Client: My target is the transcriptional repressor SdpR from Blastopirellula, possibly just one domain of it: MSSAQDPAEIPGADACANYLKALADPHRLQIIRALQQGAMSVSDIALLLELEIANASHHLRVLYHAQIVKTHKDGKFVYYEVNPAFLKSKAASSFDFGCCQFDLRNLE

The starting nanobody is: EVQLVESGGGLVQAGGSLRLSCVASGITLGKKLNAWYRQPPGNERDWVATIFRGRTHYADSVKGRFTVSRDNAKNTLYLQMNSLEPEDTATYYCWDFKHNIWGQGTLVTVSS

Predicted starting complex, target first:
């Protein structure tokens, strides 16, 4: 079953709805747009988007639980990055969840 | 009006160097997230380098050869390009994350 040309597992309605719920917030959309530029810590996101640390942490946790972002450690710090499974290309601002594609290129 | 204006492009031989500038007006670059992209002839716009709070990230194809920097006093973003290769031929654009704006681009042509 595994080949580059096999149909990817297309999420059911529940999984697809969970992805959409995680993105249904202006701050979370901006967080994703920022993370396309590189991995960032909670404090980076808070500074960039002018959010309190607790608020940025909450939004990142929502995205993490939905598997839209992943974490890694770089020394003592935890960084978030967009889960590569959902990216079409390095330059793209679109995400492919299997059930739908989401493009942030024109988000202001 | 918010504007970004790139300059410093031109024709250079392989192995040469160029320094691109991007002057911002109507916004303050400061500690913001900025990037350089490039569009090779007939191709999509590709990410080159990003700077945020003094941290930098680079595309694999330019790592070690290109350096992005910012001069807040001059409100200017720079891209120092060394060891240029013909594959670096492209129109180079600077970009501001917050306003999602691009400059008009500056052409770099690298001849062999």

How does it sit?

Consultant: All structures and binding effects here are computed, not measured, and numbering runs sequentially along each chain rather than by an antibody scheme. The binder covers a mostly helical patch. Its Leu33, Phe52 and Phe97 lie against a surface that includes target Ala34, Met40, Leu48 and Leu49, while its Tyr37, Thr50 and Trp95 surround target Gln37. Binder Asn100 hydrogen-bonds to a target loop, and binder Arg53, Arg55, Asp60 and Lys98 form salt bridges.

Client: Call the best design so far the template. What does Lys31Arg in CDR1 do to it?

Consultant: Predicted binding is about the same, so the template stays. Neither positively charged side chain makes steady contact with the target.

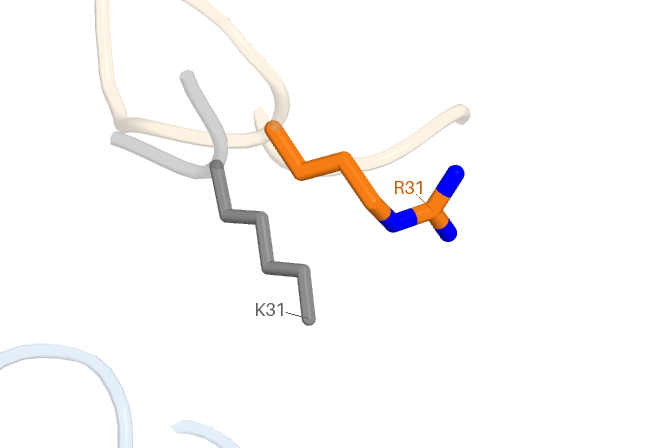
Lys31Arg, with the old side chain gray and the new one orange; target residues, blue in these close-ups, are too distant to appear. Here and below, any dashes link polar atoms that lie close in one sampled model; the text counts only contacts that most of the models share.

Client: And Phe52Tyr in CDR2?

Consultant: It is neutral in silico and is not kept. The ring still rests on target Met40, Asp44 and Leu48, and its hydroxyl allows hydrogen bonds to the backbone of the latter two. Elsewhere, binder Arg55 meets target Tyr79, while binder Lys98 loses its salt bridge to target Glu50. Gains and losses may cancel.

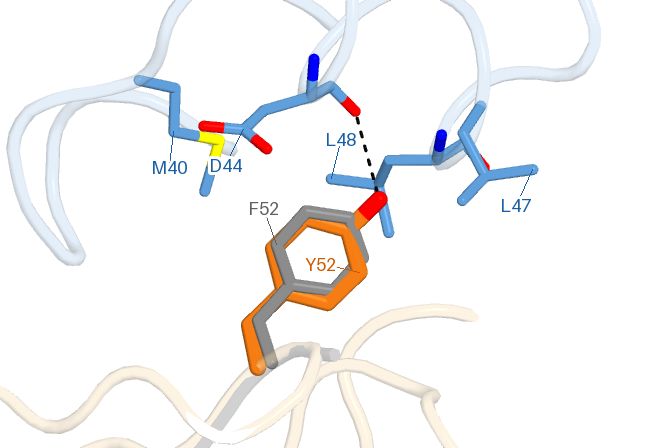
Phe52Tyr beside target Met40, Asp44, Leu47 and Leu48.

Client: What about His99Tyr in CDR3?

Consultant: Computed binding barely moves, and the template is unchanged. Neither ring settles against the target.

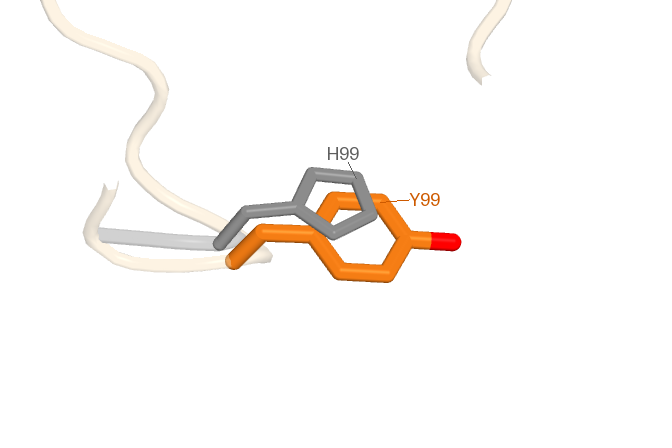
His99Tyr, with no target residue near enough to draw.

Client: How does Leu33Phe in CDR1 fare?

Consultant: It is predicted to weaken binding greatly and is dropped. The leucine fits against target Gln37, Met40 and Leu48; with phenylalanine, the binder has no reliable placement. The rigid, larger ring may not fit that space.

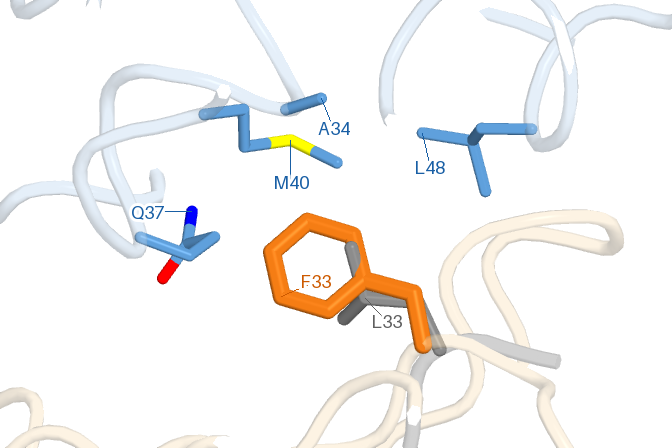
Leu33Phe with target Ala34, Gln37, Met40 and Leu48.

Client: Suppose the step is Leu33Tyr + His57Glu + Phe97Val?

Consultant: That underperforms badly in silico, so it is discarded. It alters the leucine again, charges a CDR2 position that grazes target Gln37 and Ala39, and shrinks the CDR3 ring covering target Arg33, Ala34, Leu48 and Leu49. The resulting complex is too uncertain to read, and no single replacement can be blamed.

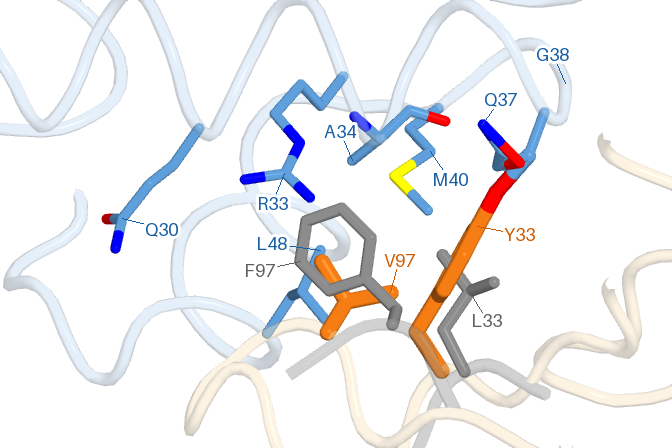
Leu33Tyr and Phe97Val amid target Arg33, Ala34, Gln37, Met40 and Leu48.

Client: What happens with Arg53Ala in CDR2?

Consultant: Expected affinity holds roughly steady, and arginine stays. Alanine gives up the salt bridge to target Asp44 and only brushes target Leu47, which binder Phe52 now contacts. That salt bridge seems dispensable, perhaps because water competes well for exposed charges.

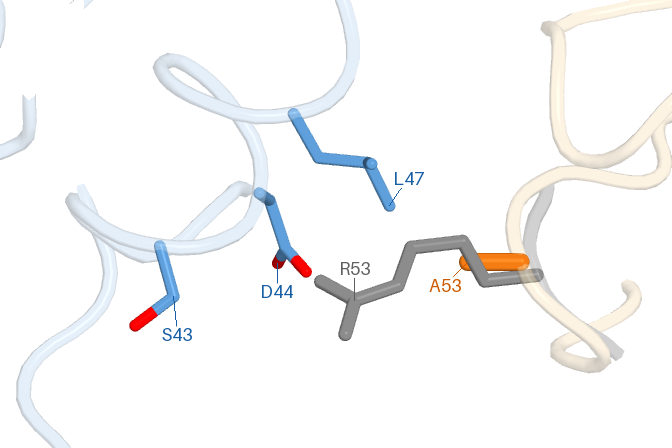
Arg53Ala near target Ser43, Asp44 and Leu47.

Client: And Thr50Ser, also in CDR2?

Consultant: This is predicted to strengthen binding and becomes the template. Serine keeps the hydrogen bond to target Gln37 and now nestles against it. Binder Trp47 also gains a hydrogen bond and packing there, and binder Leu33 reaches target Ala34. Removing threonine's methyl group plausibly lets the surfaces close up while preserving the hydroxyl.

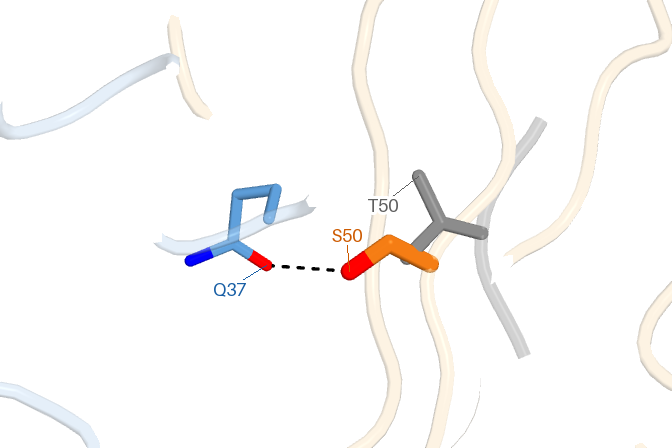
Thr50Ser next to target Gln37.

Client: What does Gly30Glu in CDR1 do?

Consultant: Computed binding goes up, so it joins Ser50 in the template. Neither residue has a lasting target contact, although binder His57 gains a hydrogen bond to the backbone of target Ala39. Replacing a flexible glycine might steady the loop, but the contacts don't establish the cause.

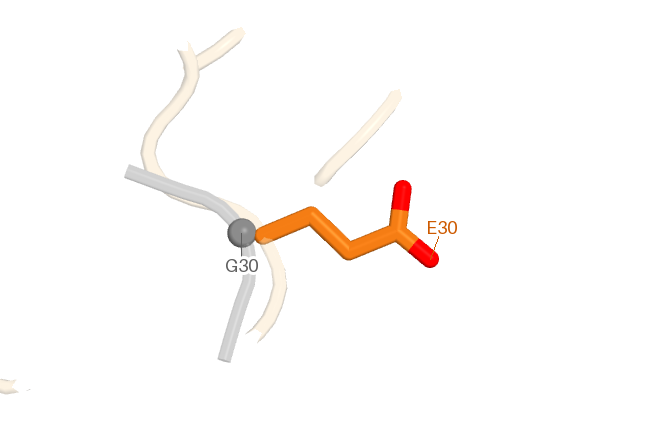
Gly30Glu, with no target residue within drawing range.

Client: How about Leu33Phe + Phe97Leu + Asn100Ser?

Consultant: The combination is computed to be strongly unfavorable and is set aside. It changes both hydrophobic side chains over target Ala34 and Leu48, plus the asparagine bonded to the backbone of target Arg105 and Leu107. No dependable binding arrangement emerges. Leu33Phe did comparable damage alone, so this says little about the other two.

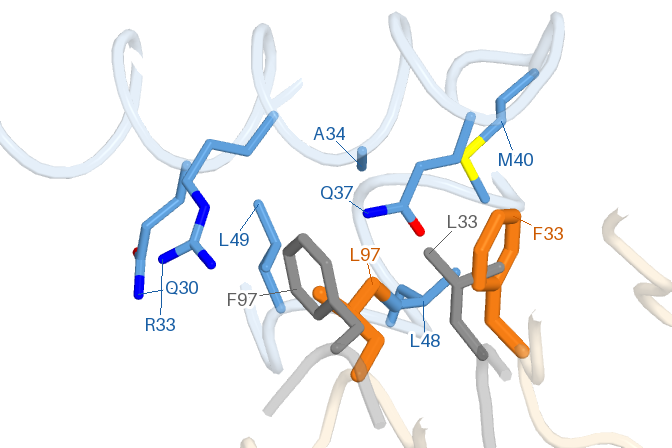
Phe97Leu and Leu33Phe with target Arg33, Ala34, Gln37, Met40, Leu48 and Leu49.

Client: And Leu33Ala + Phe52Val + Trp95Phe?

Consultant: Those are expected to reduce affinity sharply, and the template stands. All three shrink side chains that pack around target Gln37 or Leu48, in the case of Trp95 from CDR3. Lost hydrophobic coverage is a reasonable explanation, but the binder's position becomes uncertain and the effects cannot be separated.

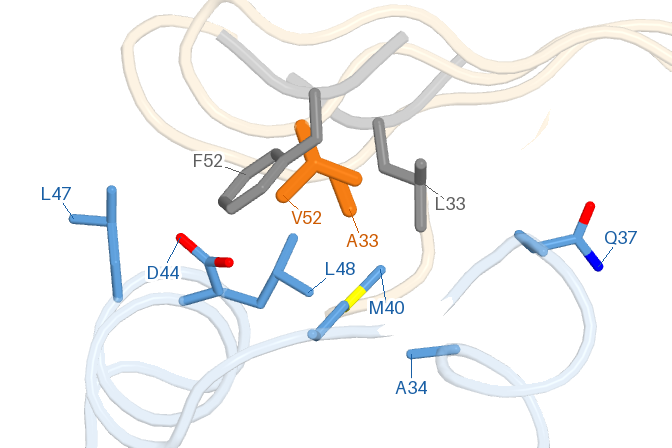
Leu33Ala and Phe52Val near target Ala34, Gln37, Met40, Asp44, Leu47 and Leu48.

Client: What comes of Lys32Ala + Asn34Leu + His99Tyr?

Consultant: This outperforms the template in silico, and all three are carried forward. None of these positions touches the target consistently, before or after, so contacts don't explain the gain. His99Tyr was neutral on an earlier template, which hints at the CDR1 pair flanking binder Leu33 without isolating either.

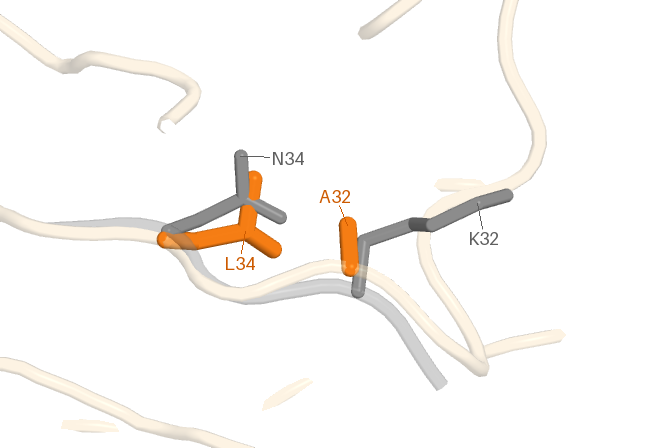
Lys32Ala and Asn34Leu, with no target residue close enough to show.

Client: What about Ser50Ala + Phe97Tyr + Asn100Ile?

Consultant: Computed binding goes down steeply, so none is kept. Alanine still touches target Gln37 but loses serine's hydrogen bonds, which in this template reach both side chain and backbone. Tyrosine preserves the ring's packing, but a hydrogen bond to the backbone of target Gln30 replaces the one to target Arg33. Isoleucine trades asparagine's backbone bonds for packing on target Arg33 and Leu107. Packing apparently cannot make up for the lost polar contacts, though each replacement's share is unknown.

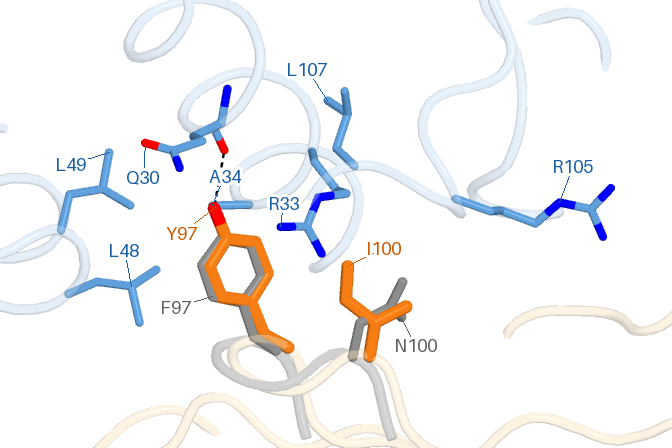
Phe97Tyr and Asn100Ile with target Gln30, Arg33, Ala34, Leu48, Arg105 and Leu107.

Client: And Asn100Tyr by itself?

Consultant: It is predicted to weaken binding, so asparagine remains. The hydrogen bonds to the backbone of target Arg105 and Leu107 disappear, and tyrosine merely skims target Arg33. A compact amide seems better suited to that loop than a bulky ring.

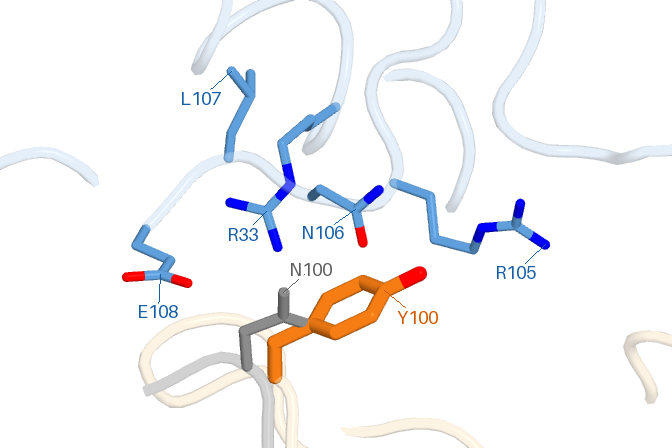
Asn100Tyr near target Arg33 and the loop from Arg105 to Glu108.

Client: How does Phe97Gly fare?

Consultant: It underperforms by a wide margin in silico and is rejected. Packing on target Ala34, Leu48 and Leu49 vanishes, as does the backbone hydrogen bond to target Arg33, and binder Ser50 loosens against target Gln37. New contacts from binder Lys31, Trp95 and Lys98 don't compensate. The ring appears to be a hydrophobic anchor.

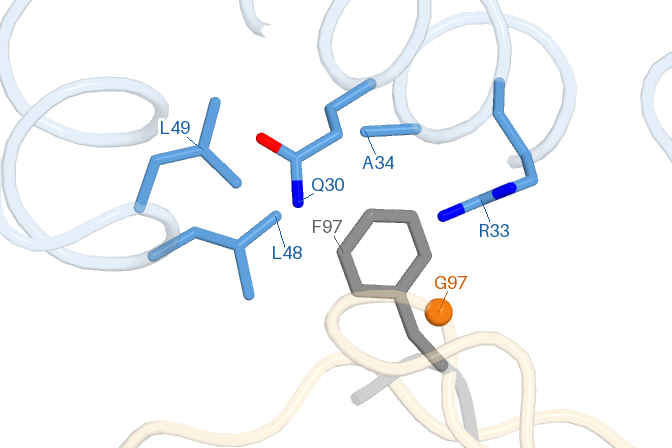
Phe97Gly facing target Gln30, Arg33, Ala34, Leu48 and Leu49.

Client: What does Ala35Met + Phe97Leu + Asn100Pro do?

Consultant: Expected affinity falls a long way, leaving the template as it is. Methionine, in CDR1, presses on target Gln37, which alanine hardly reached; binder His57 moves in too, while binder Tyr37 and Trp95 lose their hold on it. Leucine misses target Leu49 and the hydrogen bond to target Arg33. Proline touches target Glu108 but cannot donate asparagine's hydrogen bonds. Any of these could contribute.

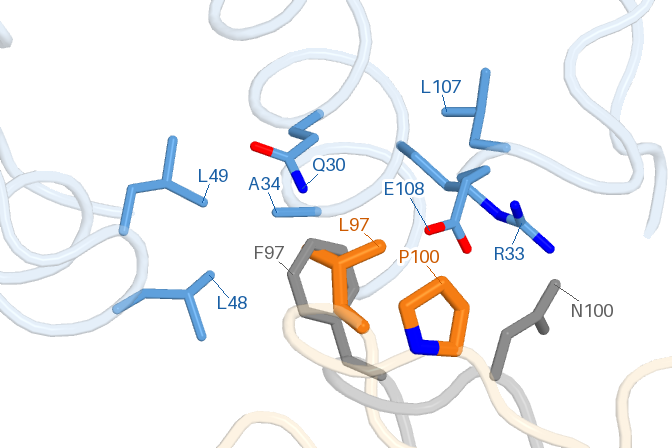
Phe97Leu and Asn100Pro with target Arg33, Ala34, Leu48, Leu49, Leu107 and Glu108.

Client: And Leu33Gln?

Consultant: It is computed to be highly unfavorable, so leucine stays. Glutamine hydrogen-bonds to the backbone of target Ala34 and still meets target Gln37 and Leu48, but loses packing on Ala34 and Met40. Burying an amide here is probably costly. Taken with Leu33Phe, this suggests that both shape and hydrophobicity matter.

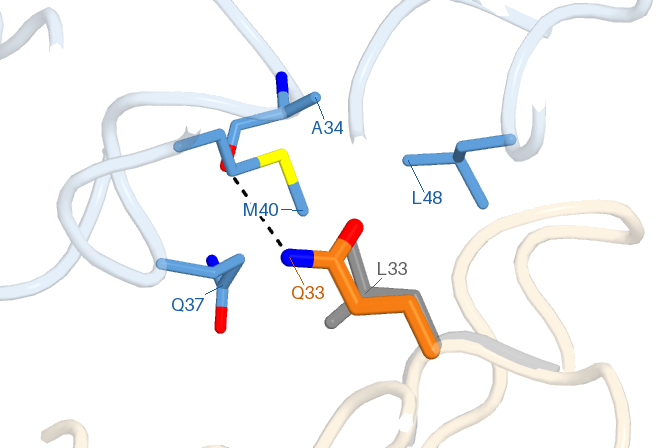
Leu33Gln among target Ala34, Gln37, Met40 and Leu48.

Client: What about Ser50Asp?

Consultant: Computed binding goes down, and serine is retained. Aspartate hydrogen-bonds to target Gln37 but loses the packing and the bond to its backbone. Binder Tyr37 and Trp47 lose their hydrogen bonds to it as well, and binder Leu33 leaves target Ala34. New contacts with target Ser43 and Leu47 don't offset this. A larger, charged group likely disrupts this snug site.

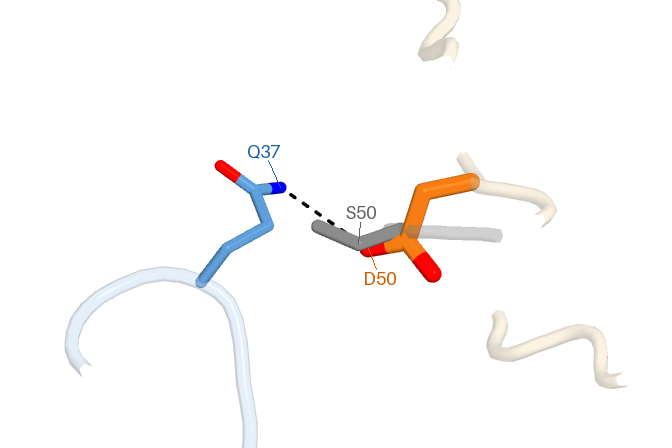
Ser50Asp beside target Gln37.

Client: Which design comes out best overall?

Consultant: The one carrying Gly30Glu + Lys32Ala + Asn34Leu + Thr50Ser + His99Tyr. It far outperforms the start in silico, with a confidently modelled interface. Its sequence is: EVQLVESGGGLVQAGGSLRLSCVASGITLEKALLAWYRQPPGNERDWVASIFRGRTHYADSVKGRFTVSRDNAKNTLYLQMNSLEPEDTATYYCWDFKYNIWGQGTLVTVSS

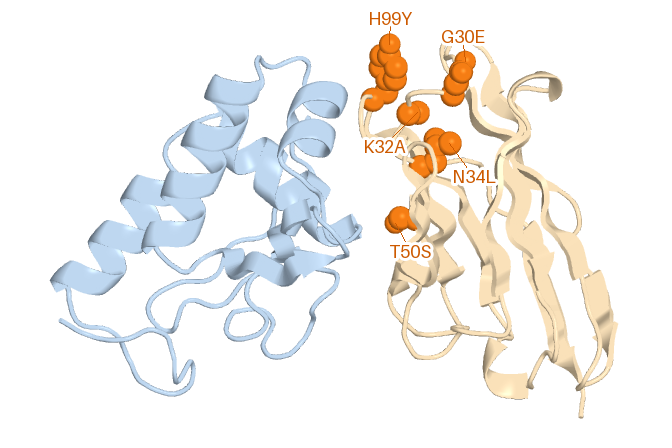
The final complex, with the target pale blue, the binder pale orange and side chains differing from the start as orange spheres.

Client: So what does this target want from a binder?

Consultant: The predictions favor hydrophobic cover over target Ala34, Met40, Leu48 and Leu49, supplied by leucine at binder position 33 and phenylalanine at 97, with either phenylalanine or tyrosine alongside at 52. They favor a small hydroxyl at binder position 50, joining binder Tyr37, Trp47 and Trp95 around target Gln37, and asparagine at 100 for the backbone of target Arg105 and Leu107. The salt bridge from binder Arg53 looks optional, and CDR1 replacements outside the contact surface can help for reasons that remain unclear. On the binder, the predictions argue against a ring or polar amide at 33, stripping the side chain from 97, aspartate at 50 and a bulky ring at 100.